How does a protein grip a surface where charged and oily groups sit side by side? Carboxylates give up their water reluctantly and need polar partners, while hydrocarbon side chains are best buried against other nonpolar groups. The largely helical site considered here presents both kinds. It belongs to a HigA family addiction module antidote protein from Pelistega suis, and the binder is a nanobody. All structures and effects on binding described here are predictions, and none has been measured.

The target sequence, possibly one domain of the protein: MLMHNPPPPCDILREDVLPGLNMTVTEFARHLGYSREAMSRTLHGRTPITAQMAWRLEQAGISTAEMWLNLQMKYDLWQLKYQKSDVNIQPIKMLELA

The starting nanobody: QVQLVESGGGLVQAGDSLRLSCAASGLTGRIRVMGWFRQAPGREREFVASILVFLNLKYGTDSVKGRFAISRDNAKNTMYLQMNSLKPEDTAVYYCAAQLRSKSGEREAYWGQGTQVTVSS

Numbering runs sequentially along each chain and follows no antibody scheme. At the start, the nanobody's Arg32 in CDR1 and Arg101 and Arg107 in CDR3 form salt bridges with the target's acidic group of Asp11, Glu15 and Asp16. Binder residues Val33, Ser50 and Leu52 gather around target Gly20. Further along CDR2, Phe54, Leu55, Leu57 and Tyr59 meet the target's nonpolar Ile12, Trp68, Ile62 and Leu21, while framework Phe47 rests against target Asn22.

Every substitution is in the nanobody. Each candidate is built from, and compared with, the best design so far, which we call the template.

The first candidate carries R32N and ranks about level with the template, which stays in place. Arg32 pairs with target Asp11 and Asp16, whereas the shorter, neutral asparagine only leans against Asp16. Binder Arg107 also trades its hydrogen bond to the backbone of target Arg14 for contact with Glu15. The salt bridges from position 32 appear dispensable, perhaps because water competes well for these charges.

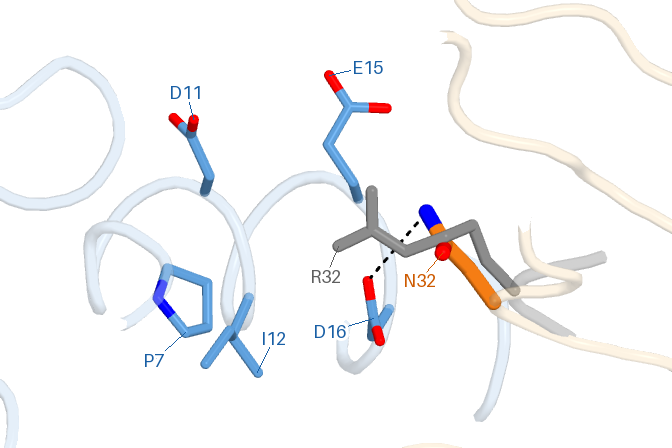
R32N near target Asp11, Glu15 and Asp16, with the old side chain in gray, the new one in orange and target residues in blue. Throughout, dashed lines are the polar contacts of just the one model drawn; the text follows the consensus of the predictions, so the two can differ.

L52K, in CDR2, ranks far worse. Leu52 lies against target Asp16, Val17 and Gly20, and with lysine the complex has no reliable predicted arrangement. A nearby aspartate might seem to invite a positive charge, but the likely cost is stripping water from an ammonium group beside valine and glycine.

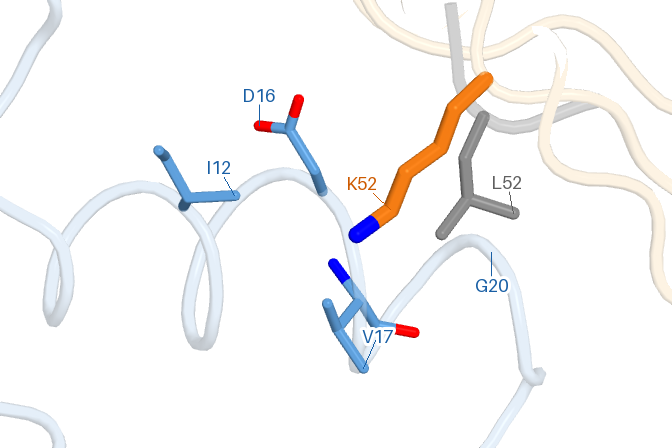
L52K laid onto the template's pose, with target Ile12, Asp16, Val17 and Gly20.

With G105D, in CDR3, predicted binding is essentially unchanged, and the template is kept. Gly105 only grazes target Glu15, and aspartate finds no lasting partner. The new carboxylate presumably stays in solvent, where it matters little even to an acidic site.

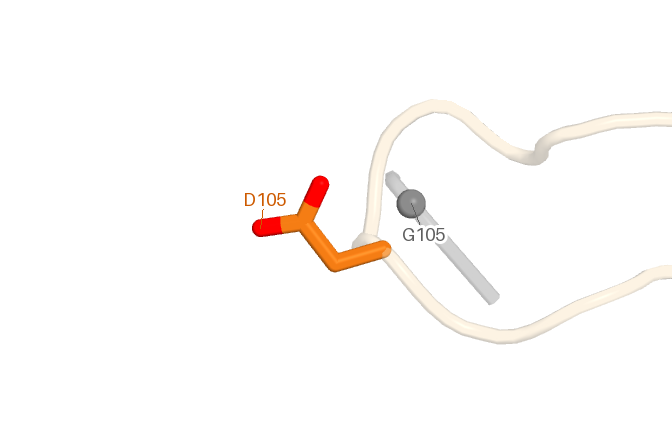
G105D, with no target residue near enough to be drawn.

L52M is predicted to boost binding, and this candidate becomes the template. Methionine keeps leucine's contacts with target Asp16, Val17 and Gly20 and also reaches Leu21. Like lysine it is long and flexible, but it is uncharged, which suggests that extra reach pays here when the side chain remains nonpolar.

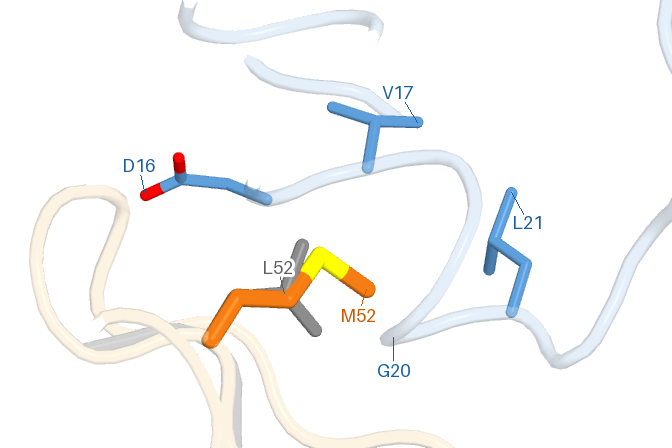
L52M beside target Asp16, Val17, Gly20 and Leu21.

The next candidate combines L57I and Q99A and ranks better, so both substitutions join Met52 in the template. Ile57 meets target Ile62 just as leucine does, though it branches closer to the backbone. In CDR3, Gln99 brushes target Glu15 and Pro19, while alanine makes no persistent contact. Binder Arg101 gains a salt bridge to Glu15, and Arg107 now lies near the similarly charged target Arg14. A smaller residue at 99 may let the loop settle differently, but we cannot divide the credit between the substitutions.

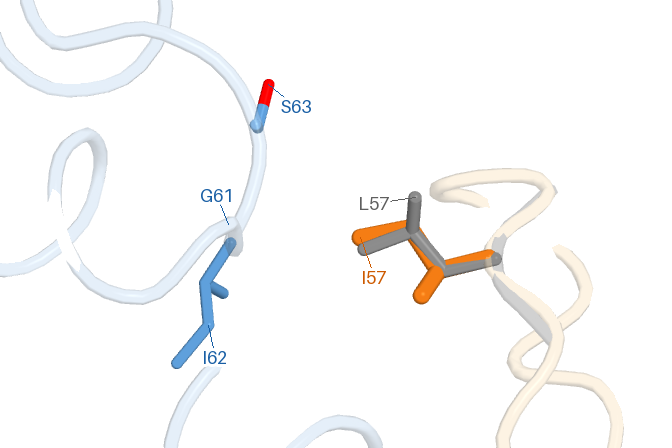
L57I with target Gly61, Ile62 and Ser63.

Together, R32E and I57T are predicted to diminish binding sharply. The template pairs Arg32 with target Asp11 and Asp16 and sets Ile57 against Ile62; the candidate cannot be placed on the target with any certainty. Glutamate would bring a negative charge to the carboxylates, and threonine would put a hydroxyl into a hydrocarbon contact. Either or both could be responsible.

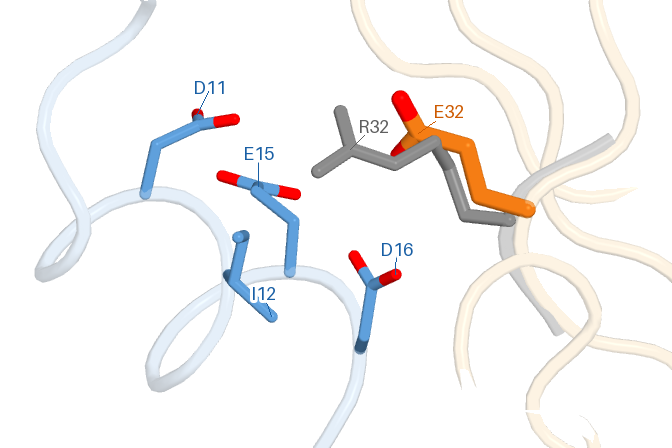
R32E laid onto the template's pose, near target Asp11, Ile12, Glu15 and Asp16.

Pairing R32S with A99K leaves the ranking about where it is, and neither is retained. Ser32 gives up arginine's salt bridges and hydrogen-bonds to the backbone of target Glu15, while Lys99 reaches Pro19, which alanine does not. Binder Arg101 switches from Asp11 to Asp16, Val33 leaves Asp16, and Phe54 picks up target Met3 and Pro7. The acidic patch seems to accept several arrangements of partners, although opposing effects of the substitutions could also cancel.

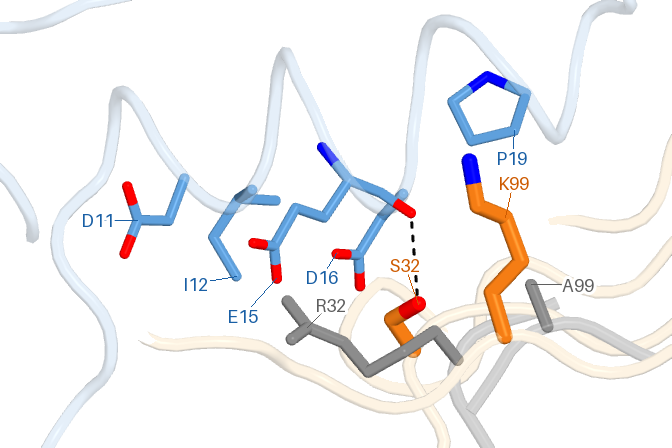
R32S and A99K with target Asp11, Ile12, Glu15, Asp16 and Pro19.

The candidate bearing S50L and Y59M ranks far below the template and yields no trustworthy model of the complex. In the template, Ser50 sits against target Gly20 and hydrogen-bonds to its backbone, and Tyr59 covers Leu21. Leucine cannot make that bond and needs more room, while methionine lacks tyrosine's broad ring. This comparison does not tell us which change matters more.

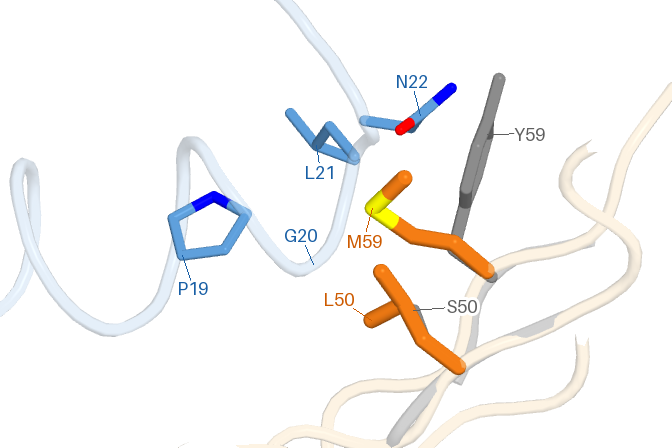
S50L and Y59M laid onto the template's pose, with target Pro19, Gly20, Leu21 and Asn22.

V33Y, in CDR1, brings a large drop in predicted binding. In the current template, Val33 touches target Asp16 and Pro19. Tyrosine keeps only Pro19, and binder Arg101 loses its close packing against Glu15. Aromatic rings often stack well on proline, but this one is probably too large for the space and disturbs its neighbors.

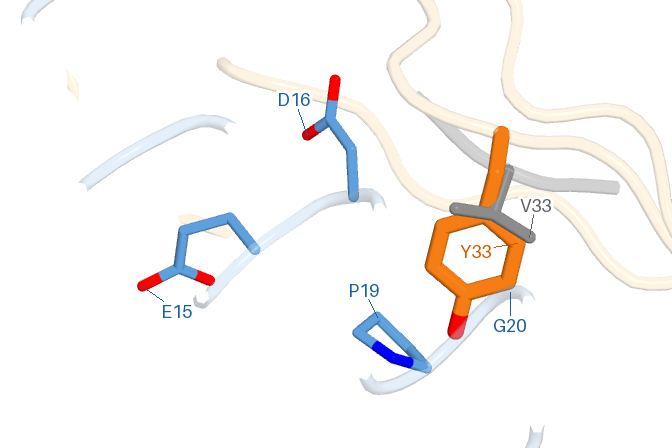
V33Y among target Glu15, Asp16, Pro19 and Gly20.

L55Y ranks much worse than the template. Leu55 nestles against target Ile12 and Trp68, and with tyrosine the binding geometry becomes uncertain. A plausible reading is that this nonpolar spot fits a compact aliphatic group and has trouble accommodating a rigid ring tipped with a hydroxyl.

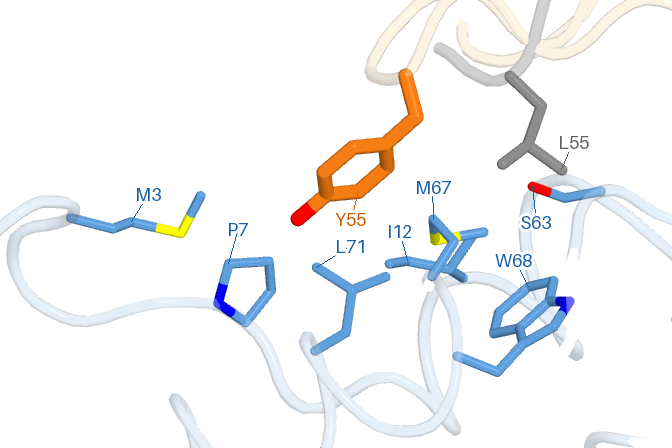
L55Y with surrounding target residues, including Ile12, Met67 and Trp68.

For R32H, the prediction is diminished binding. Histidine replaces arginine's salt bridges with a hydrogen bond to target Asp16 and lies against Glu15 and Asp16. Binder Ile57 gains contact with Ser63, but Val33 loses Asp16, and Arg101 loses both its bridge to Asp11 and its packing against Glu15. Since asparagine is tolerated here, lost charge alone is a poor explanation. The ring may fit awkwardly, though the contacts do not settle the matter.

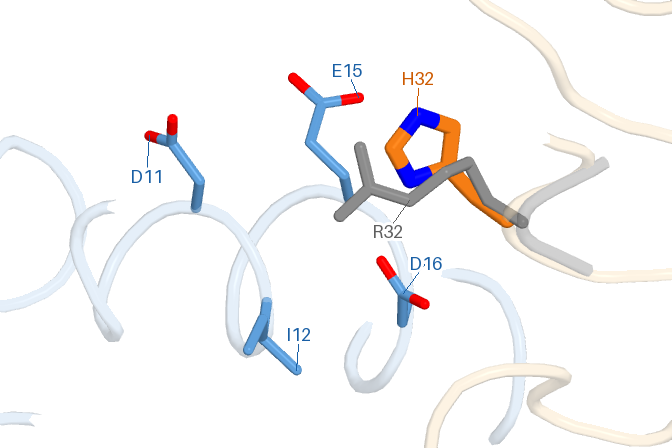
R32H near target Asp11, Ile12, Glu15 and Asp16.

S50Q ranks far worse, with no dependable placement of the nanobody. The substitution removes the serine hydroxyl that bonds to the backbone of target Gly20. Glutamine can also donate hydrogen bonds, so polarity is evidently not enough. Because glycine has no side chain, a partner can approach the helix very closely, and we can infer that a longer residue gets in the way. The earlier candidate containing Leu50 fits this reading.

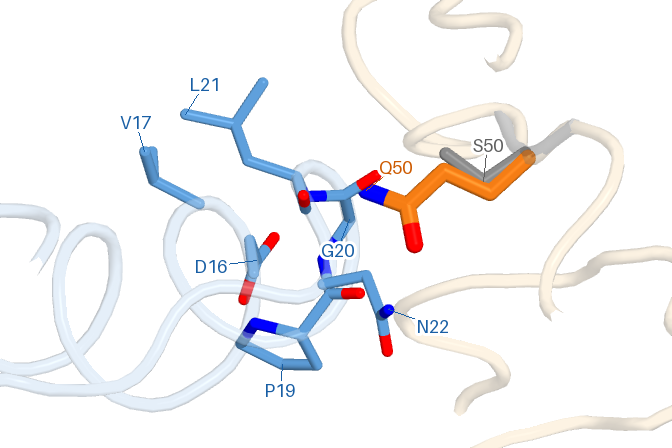
S50Q laid onto the template's pose, near target Pro19, Gly20, Leu21 and Asn22.

Combining R32S and V33R is predicted to diminish binding greatly. Ser32 hydrogen-bonds to target Asp16 in place of arginine's salt bridges. Arg33 keeps valine's contacts with Asp16 and Pro19 and adds a hydrogen bond to the backbone of Glu15. Binder Arg107 gains a bridge to Asp16, while Arg101 lets go of Glu15. New polar contacts clearly do not guarantee a better rank. The earlier results with Ser32 and Tyr33 cast suspicion on bulk at 33, but V33R is not tested alone.

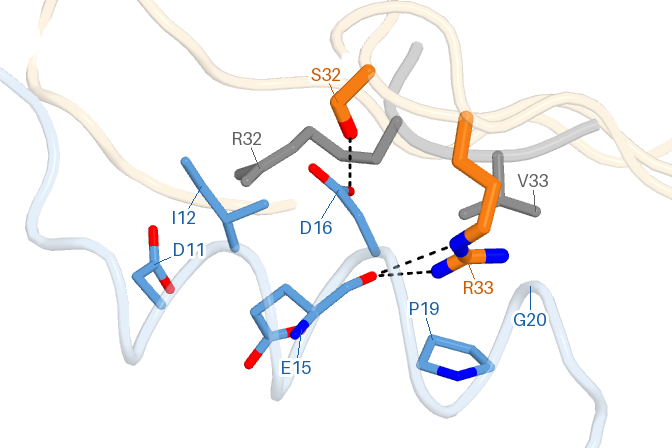
R32S and V33R with target residues including Glu15, Asp16, Pro19 and Gly20.

A candidate with M52V and R101M falls far behind the template. Valine still touches target Asp16 and Val17 but falls short of Gly20 and Leu21. Met101 has no stable partner, whereas arginine bridges to Asp11 and Glu15. Binder Arg32 also loses its bridge to Asp11, and its new contact with Glu15, along with one between Leu55 and target Met67, apparently does not compensate. Nonpolar coverage and charge pairing decline together, so their costs cannot be separated.

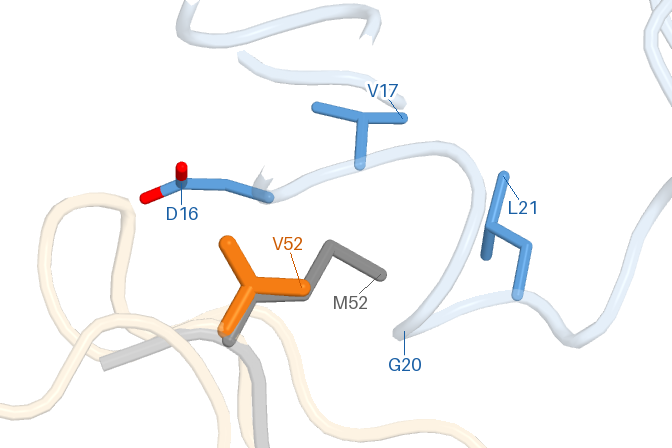
M52V beside target Asp16, Val17, Gly20 and Leu21.

F54I makes no appreciable difference to the ranking and is not adopted. Phe54 rests on target Ile12, while isoleucine only skims Ile12 and Asp16. The aromatic contact therefore seems to contribute little, in contrast to the sensitive position 55 next door.

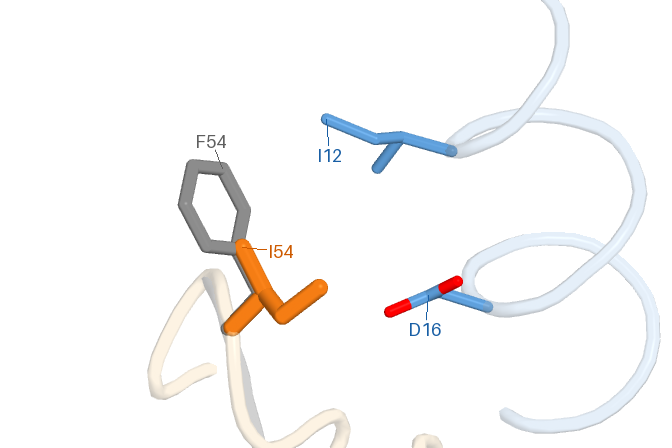
F54I near target Ile12 and Asp16.

R101K ranks on a par with the template, which again stands. Lysine loses arginine's salt bridge to target Glu15 but still lies along that residue, pairs with Asp11 and remains near the positive Arg14. Either long, positively charged side chain appears adequate here.

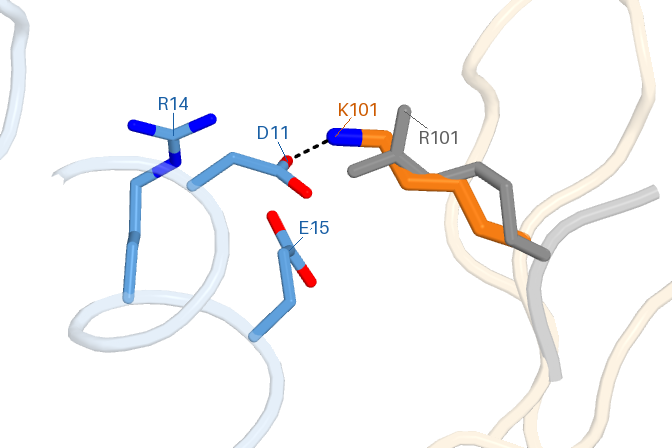
R101K with target Asp11, Arg14 and Glu15.

The best design overall carries L52M, L57I and Q99A. It ranks far better than the starting nanobody, and its interface is predicted with confidence.

Its sequence: QVQLVESGGGLVQAGDSLRLSCAASGLTGRIRVMGWFRQAPGREREFVASIMVFLNIKYGTDSVKGRFAISRDNAKNTMYLQMNSLKPEDTAVYYCAAALRSKSGEREAYWGQGTQVTVSS

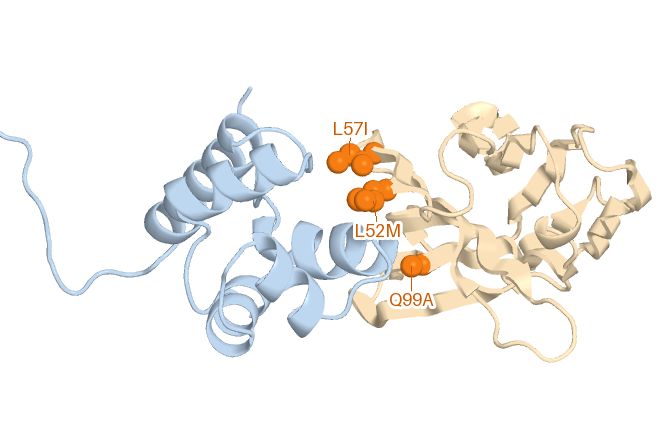
The final complex, with the target in pale blue, the nanobody in pale orange and the side chains that differ from the start as orange spheres.

For this target, the predictions favor a close fit along the helix from Asp16 to Leu21. On the binder, that means a small hydrogen-bonding serine at 50 against the Gly20 backbone, a compact valine at 33, and a long, uncharged methionine at 52 reaching Leu21. Leucine at 55 suits the target's Ile12 and Trp68. Isoleucine at 57, facing Ile62, and alanine at 99 are favored as a pair. Phe47 and Tyr59 complete the modelled interface, though their individual worth is untested.

At the acidic patch, the predictions allow more freedom. Binder position 32 accepts arginine or asparagine, and 101 accepts arginine or lysine, while the peripheral positions 54 and 105 tolerate the changes tried. The predictions argue against lysine at 52, a longer side chain at 50, tyrosine at 33 or 55, and histidine at 32. With less certainty, since they appear only in paired substitutions, they also discourage a negative charge at 32, a polar group at 57, a short side chain at 52 and loss of the positive charge at 101.